Designing a minibinder against a yam lipid-transfer protein

The target was a non-specific lipid-transfer protein from the yam Dioscorea cayennensis subsp. rotundata.

Target sequence: MKTNIVTTKTTICTLLLLLLFSTSLHLSSAAATVTCNTITTEAAPCLGFITGKVPRPPAACCTGLKQIVKSGTTVTARRAICQCMKNAIKEFPGVKEKFLSQLPKACHVSVSFPISSHTNCNKVH

Starting binder, 87 residues: MSEEDKIIEAKIKIVEKDAEKRPENPKLGALMKSLVEYSAVYLKDKKDPIARKIALFLLKLDIQQSTNDPELQQIFKDIYEIVEAQQ

Structure prediction before any mutation:
Amino acid sequence: MKTNIVTTKTTICTLLLLLLFSTSLHLSSAAATVTCNTITTEAAPCLGFITGKVPRPPAACCTGLKQIVKSGTTVTARRAICQCMKNAIKEFPGVKEKFLSQLPKACHVSVSFPISSHTNCNKVH
Amino acid sequence: MSEEDKIIEAKIKIVEKDAEKRPENPKLGALMKSLVEYSAVYLKDKKDPIARKIALFLLKLDIQQSTNDPELQQIFKDIYEIVEAQQ
């Protein structure tokens, strides 16, 4: 009885295609959202400046801030970024509002909302 | 300078050299360079509780971002344990 060699190959190919589709969907969904972990990691080099421990933001701080601004492609993304930054500022002691307010100018970055622990993120456009 | 501070300094020199080899992971490389810069600030003023908190936070991020390099990750963990103990 010679049975099912062709059927077995078809089943294995179907399973491999489903696995490839699952892998592709997984990778695609990872690229679709702004996370607070990403925002915090990119902003972390700014900590010395915004706490007054160093006199100027380092290059990594300004590069990270530019990437954060670049990721704000929609109103929803900009509000999420705003909330992530607000939460991070509130959780980290020693951040000074005067250094936060200087950060966009010091890095030559245009931001669409104030970087502050007091910003109303629901009103960010 | 204490013996523990000399250990931190030696490990930070390793981090500095390794960071120069990281064009393939620019995010980790940037965090490592920030850690190098800020470790000097921490070692200058260890009485400042804010400086200690910044150092521990940067080390935690470097640990999180180095899971694919266990030798480098262990260097960050070693520094973290020393700084955490220096209350």
């Amino acid at each position: 009885m010679k049975t099912n060699i062709v059927t077995t190959k078809t089943t294995i190919c179907t399973l491999l295609l489903l696995l490839l589709f699952s892998t592709s969907l997984h990778l695609s969904s990872a690229a679709a959202t702004v996370t607070c972990n990403t925002i915090t990691t990119e902003a972390a080099p700014c900590l010395g400046f915004i706490t007054g421990k160093v006199p100027r933001p380092p290059a990594a701080c300004c590069t990270g801030l530019k990437q954060i601004v670049k990721s704000g492609t929609t109103v929803t993304a900009r509000r999420a970024i705003c909330q992530c930054m607000k939460n991070a500022i509130k959780e980290f002691p020693g951040v000074k509002e005067k250094f936060l307010s200087q950060l966009p100018k010091a890095c030559h970055v245009s931001v669409s909302f104030p970087i502050s622990s007091h910003t109303n993120c629901n009103k960010v456009h | 300078m204490s013996e523990e501070d000399k250990i931190i300094e030696a490990k930070i020199k390793i981090v500095e050299k390794d960071a120069e080899k990281r064009p393939e992971n620019p995010k980790l490389g940037a965090l490592m360079k920030s850690l190098v810069e800020y470790s000097a600030v921490y070692l200058k003023d260890k009485k400042d509780p804010i400086a200690r908190k910044i150092a521990l936070f940067l080390l935690k991020l470097d640990i999180q971002q180095s899971t694919n390099d266990p030798e480098l990750q262990q260097i960050f963990k070693d520094i973290y344990e020393i700084v955490e103990a220096q209350q």

The site centred on a helical stretch of the target, from N37 to T51, flanked by loop residues including K53, V54, P58, F92 and P93. The binder approached it with its second and third helices and the loop between them. All structures and binding effects described here were computed, not measured. Each trial edited the best design so far, called the reference, which at first was the starting binder.

Trial 1. F57W+Q64E changed the binder's third helix, where F57 lay against target T40, L47 and F92, and Q64 grazed target N37. The variant was predicted to bind worse, and was dropped. W57 kept those partners and added target A44, and E64 still grazed N37, but the binder's K53 lost target P93. The larger ring may have shifted the helix, though the new charge could also have been responsible.

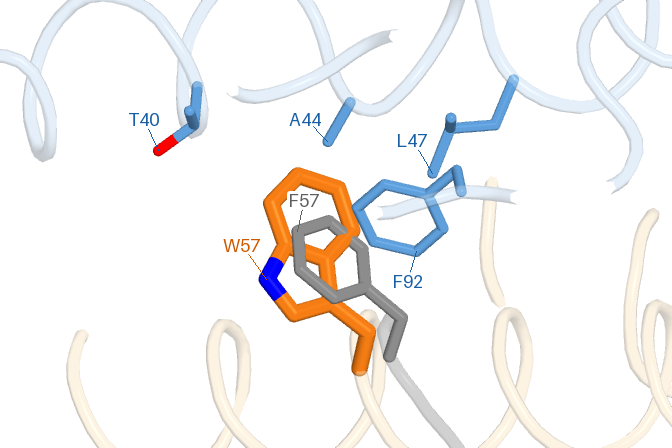
F57W beside target T40, A44, L47 and F92, with the old side chain gray, the new one orange and target residues blue, as in all the close-ups. Throughout, dashed lines are the polar contacts of just the one model drawn; only those that persist from model to model count as bonds in the text.

Trial 2. E37M+L58M replaced a second-helix glutamate that brushed target P58 and a third-helix leucine resting on target A44. The result was expected to be a far poorer binder than the reference. The complex could not be modelled with confidence, so there were no new contacts to interpret and neither methionine could be singled out.

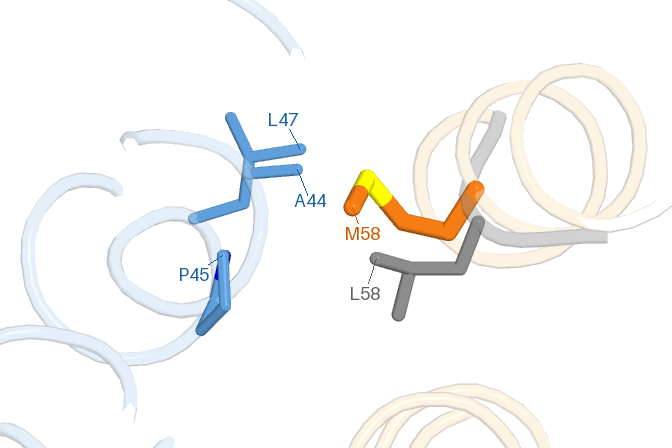
L58M, overlaid on the reference's pose, with target A44, P45 and L47.

Trial 3. E37L+I50H changed the same glutamate along with binder I50, which sat against target T51, K53 and P93. With these edits in the binder, predicted affinity fell sharply, and again no reliable arrangement emerged. A polar histidine ring may have fitted poorly where isoleucine had offered a compact hydrocarbon surface, but this trial could not separate the edits.

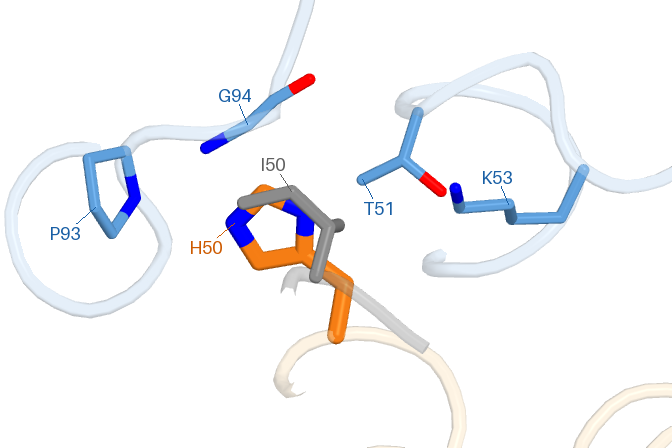
I50H near target T51, K53, P93 and G94.

Trial 4. I12L altered a residue in the binder's first helix that had no lasting contact with the target. The variant was predicted to bind better, and became the reference. L12 also stayed clear of the target, but binder Y38, already against target G48, gained a hydrogen bond to the backbone of target P45 and packed against P45 and V54. A change in the binder's internal packing may have seated its second helix more favorably.

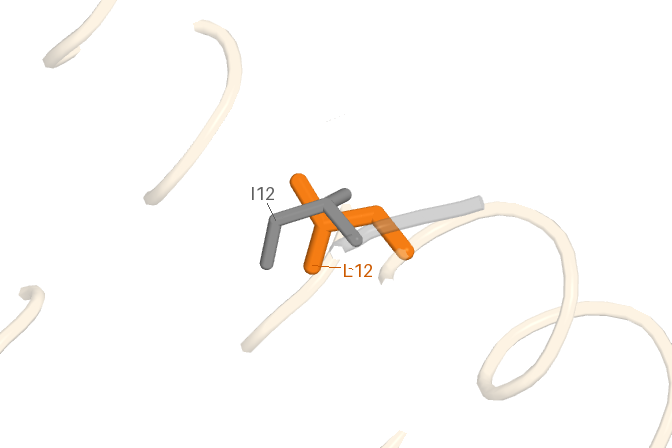
I12L, with no target residue close enough to draw.

Trial 5. M32Q edited a second-helix methionine that made no consistent target contact. This was predicted to give a much poorer binder than the reference. Q32 did not engage the target either, and binder I54 lost its contact with target T51. The contacts explained little, but if methionine helped hold the helices together, a polar amide may have loosened them.

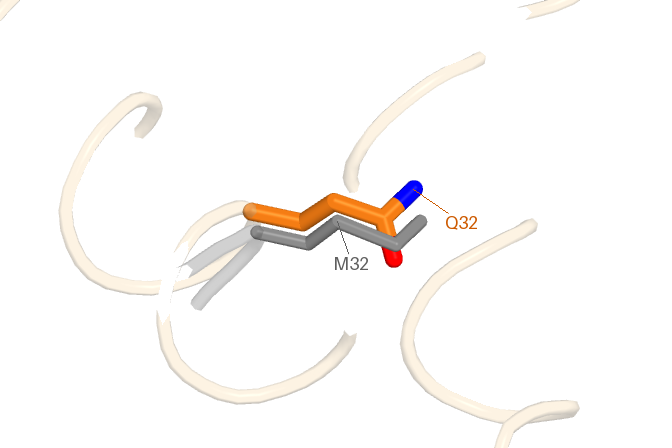
M32Q, with no target residue close enough to draw.

Trial 6. D48Y+I50L replaced the binder's loop aspartate, which formed a salt bridge with target K53, and its isoleucine against target T51, K53 and P93. Predicted affinity dropped steeply, and the binder found no dependable placement. Tyrosine could not supply the negative charge for that bridge, which was one plausible cause. The altered branching at position 50 was another.

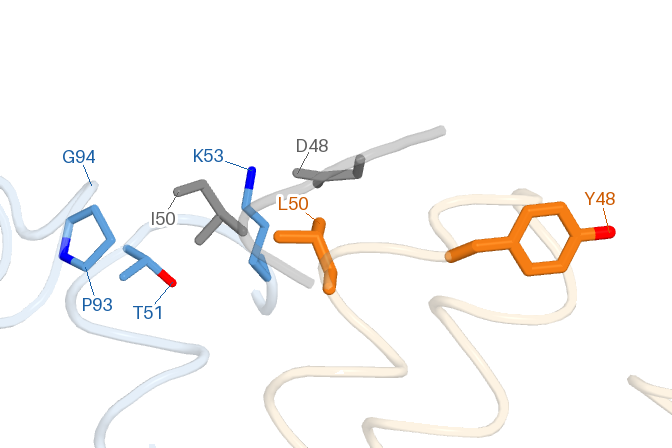
D48Y+I50L, overlaid on the reference's pose, with target T51, K53, P93 and G94.

Trial 7. K27N+V41I changed the second helix, where K27 leaned on target T41 and V41 grazed target K53 and V54. The variant was expected to bind far worse. N27 only brushed target Q67, and I41 only target V54. Binder Y38 also lost its packing on target P45, and binder F57 lost a contact that the reference made with target A44. Either edit may have tilted the binder off these central residues.

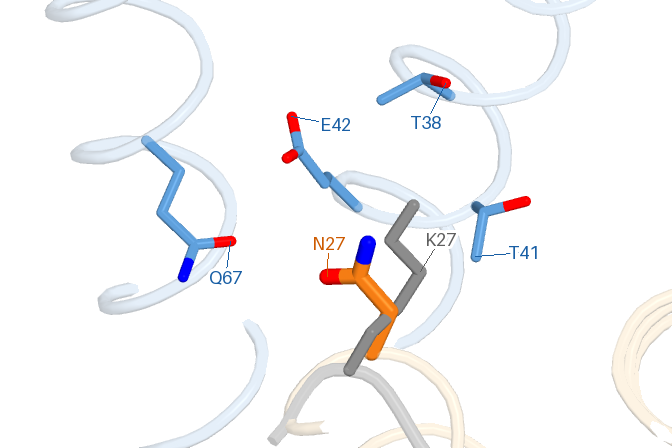
K27N with target T38, T41, E42 and Q67.

Trial 8. D48N+L61I edited the binder's salt-bridging aspartate and a third-helix leucine that lightly touched target T40, T41 and A44. The pair was predicted to make a far poorer binder than the reference, and yielded no trustworthy model of the complex. Asparagine kept aspartate's size without its charge, so the result again suggested that pairing with target K53 mattered, although L61I could have contributed.

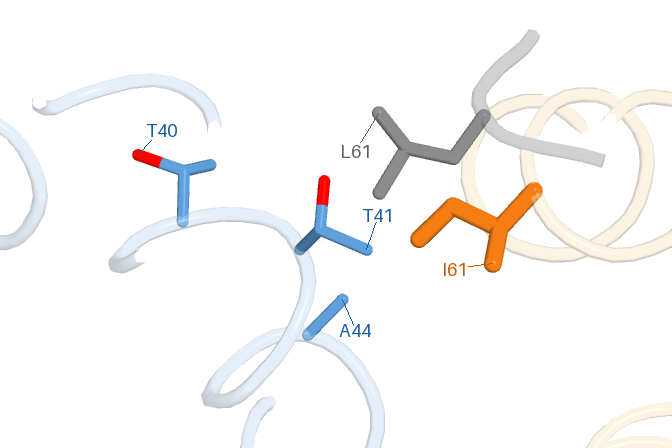
L61I facing target T40, T41 and A44.

Trial 9. L58I changed the branching of the binder side chain resting on target A44. Predicted affinity held about steady, and the reference was unchanged. I58 still packed on A44, while binder K27 gained a salt bridge with target E42 and binder L31 lost target T41. Either isomer apparently suited the small alanine, and the other shifts may have cancelled out.

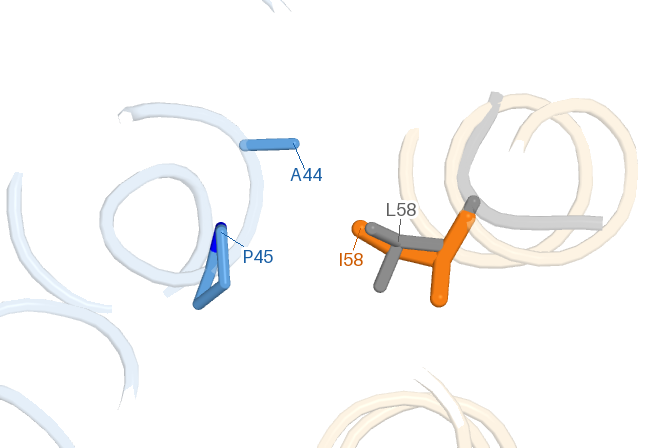
L58I beside target A44 and P45.

Trial 10. E37A shortened the binder glutamate that skimmed target V54 and P58. The variant was predicted to bind much worse. A37 no longer held any target contact, binder Y38 lost its packing on target P45, and binder F57 lost target A44. Even a light contact may have propped the second helix in place, with alanine too short to do so.

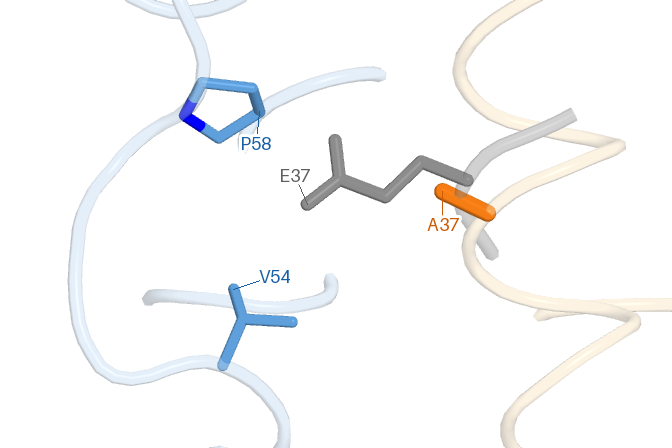
E37A near target V54 and P58.

Trial 11. A51L+L58I combined two third-helix edits, at an alanine just reaching target K53 and the leucine on target A44. This was expected to be a better binder than the reference, and both edits were carried forward. L51 packed against target K53, I58 only grazed A44, and binder K27 moved from target T41 to E42. Since L58I alone had been neutral, A51L was the likelier source of the gain, perhaps by covering the hydrocarbon stem of the target's lysine.

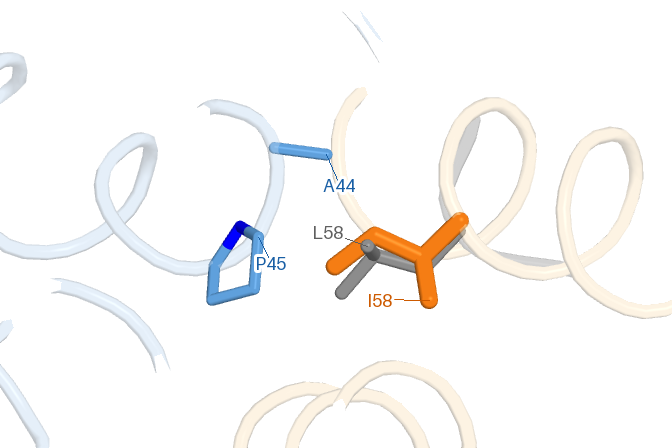
L58I with target A44 and P45.

Trial 12. F57E put a charge in place of the binder ring that covered target T40, A44, L47 and F92. Predicted affinity fell. E57 kept only L47, and a new contact between the binder's K53 and target F92 did not make up the difference. A carboxylate, which is costly to strip of water, was probably a poor match for this largely hydrophobic patch.

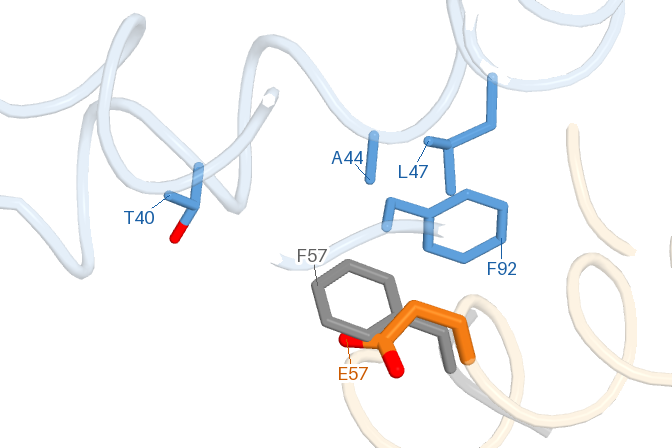
F57E facing target T40, A44, L47 and F92.

Trial 13. Y38W+D48Y edited two well-connected binder residues. Y38 hydrogen-bonded to the backbone of target P45 and G48 and packed against both and V54, while D48 lay against target K53 and formed the salt bridge. The variant was predicted to bind far worse, and its position on the target could not be established. Losing the hydroxyl, losing the charge or adding bulk could each have been responsible.

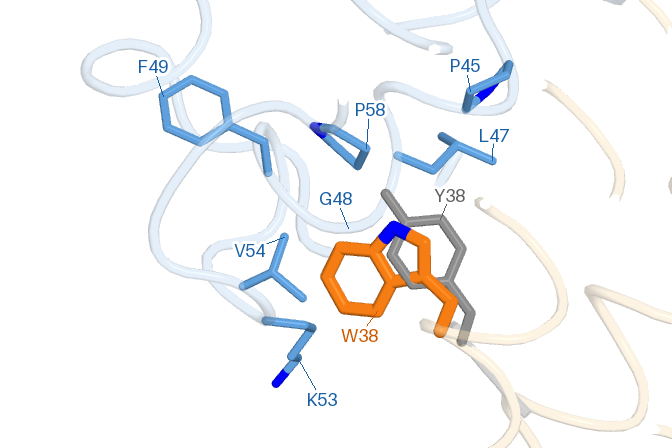
Y38W, overlaid on the reference's pose, with target P45, L47, G48, F49, K53, V54 and P58.

Trial 14. L61V shortened the binder leucine that brushed target T40, T41 and A44. The design was modelled as a poorer binder than the reference. V61 packed on T41, while binder L31 shifted from T41 to target P45. These contacts did not explain the loss, though valine's weaker preference for helices may have played a part.

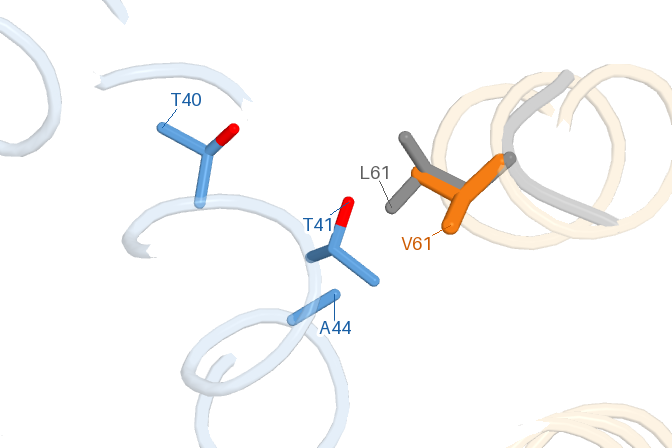
L61V beside target T40, T41 and A44.

Trial 15. Y38N edited only the binder tyrosine that bonded to the backbone of target P45 and G48 and lay against those residues and V54. Predicted affinity declined. N38 merely grazed G48. Asparagine can form hydrogen bonds, but it was presumably too short to reach the same backbone groups, and it had no ring to lay against the proline and glycine.

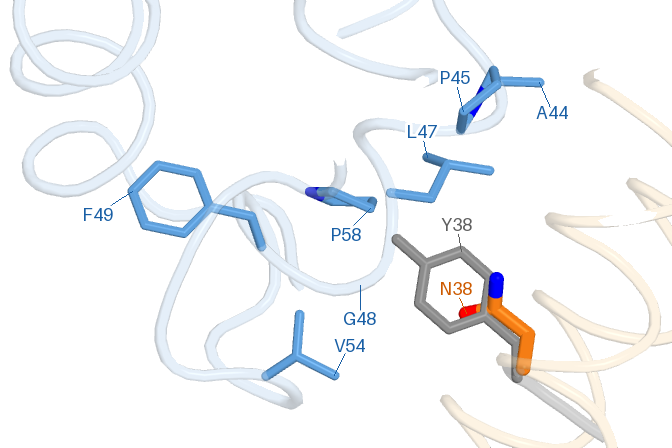
Y38N with target A44, P45, L47, G48, F49, V54 and P58.

Trial 16. E24D+E37L changed a binder loop residue with no regular target contact, and the glutamate that by then packed on target P58. The variant was predicted to bind better, and became the reference. D24 stayed off the target, L37 packed on P58, and binder K27 returned from target E42 to T41. Leucine plausibly suited the nonpolar proline ring better than glutamate had, though E24D was never tested separately. The result also pointed to I50H as the problem in trial 3, albeit in a different background.

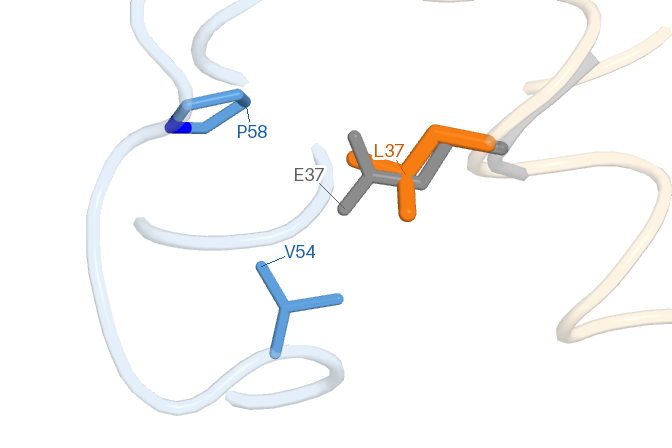
E37L near target V54 and P58.

Trial 17. K33Q removed the charge from a second-helix residue that had no persistent target contact. The design was predicted to be on par with the reference, which stayed in place. Q33 made no stable contact either, suggesting that the interface did not depend on this charge.

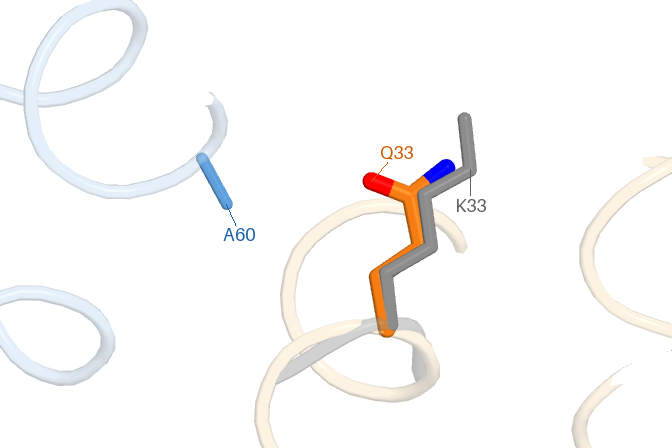
K33Q with target A60.

Trial 18. K17A+K33Q repeated that edit and added one at a first-helix lysine, also without a steady partner on the target. Predicted affinity held, and neither edit was kept. Neither new residue engaged the target, and although binder D48 stopped packing against target K53, their salt bridge remained. Both binder lysines appeared dispensable.

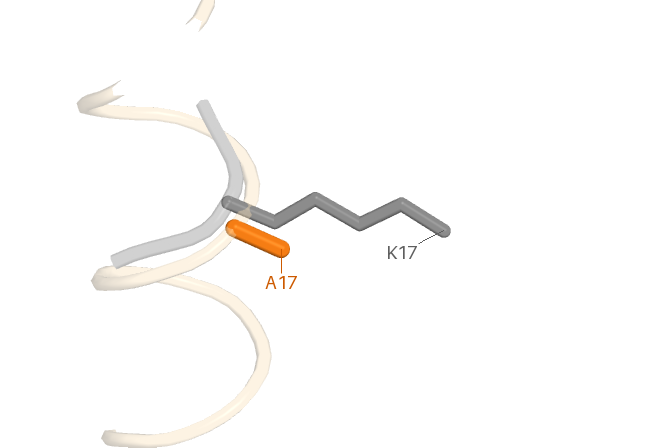
K17A, with no target residue close enough to draw.

Trial 19. Q65L replaced a third-helix glutamine that only grazed target T41 in the reference. The variant was expected to bind about equally well, and was not adopted. L65 touched T41 just as lightly, and binder L31 traded T41 for target P45. A more hydrophobic side chain seemingly offered little where it had so little surface to cover.

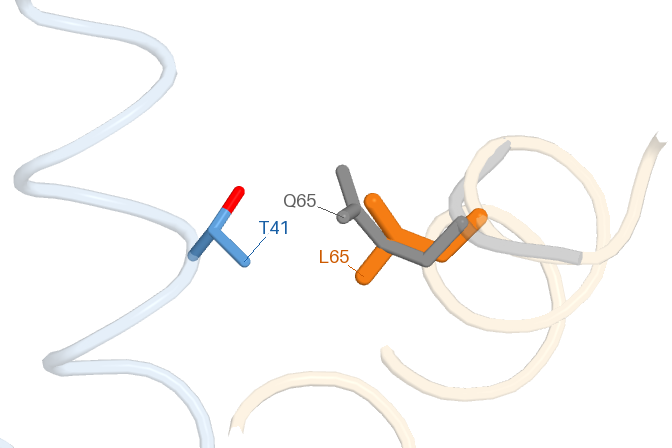
Q65L beside target T41.

The best design was the one from trial 16, carrying I12L+E24D+E37L+A51L+L58I. It was predicted to bind far better than the starting binder, with a confidently modelled interface.

Final sequence: MSEEDKIIEAKLKIVEKDAEKRPDNPKLGALMKSLVLYSAVYLKDKKDPILRKIALFILKLDIQQSTNDPELQQIFKDIYEIVEAQQ

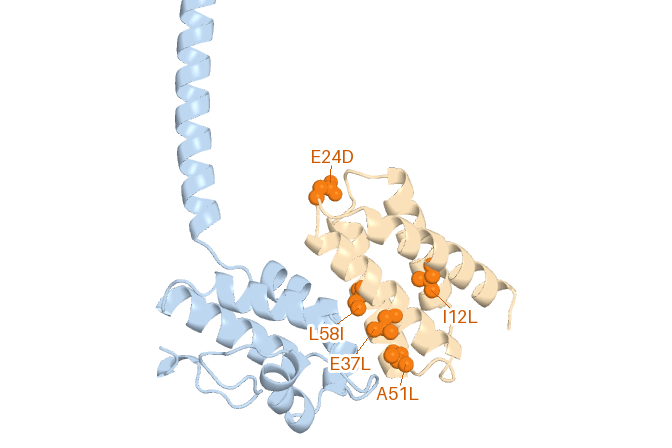
The whole final complex, with the target pale blue, the binder pale orange and the side chains that differ from the start as orange spheres.

The predictions favored a largely hydrophobic interface with two aromatic anchors. Binder Y38 supplied a ring against target P45, G48 and V54 and hydrogen bonds to the target's backbone. Binder F57, alongside I54, covered target L47 and F92 and also reached A44. Shrinking the first or charging the second weakened predicted binding, and tryptophan, tried only in pairs of edits, brought no benefit at either.

Around target K53, the favored arrangement was a negative charge at binder position 48, with I50 and L51 providing nonpolar packing. Every variant that replaced D48 or I50 did much worse in the predictions, though each carried a second edit. At binder position 37, a side chain long enough to reach target P58 was preferred, with leucine in the best design. Binder K27 and L31 on target T41, and S34 on target P45, completed the interface.

The predictions tolerated edits at binder positions 17, 33 and 65, and either leucine or isoleucine at 58. They argued against alanine at 37, valine at 61 and glutamine at 32, and favored leucine at 12, so hydrophobic residues away from the target also deserved care.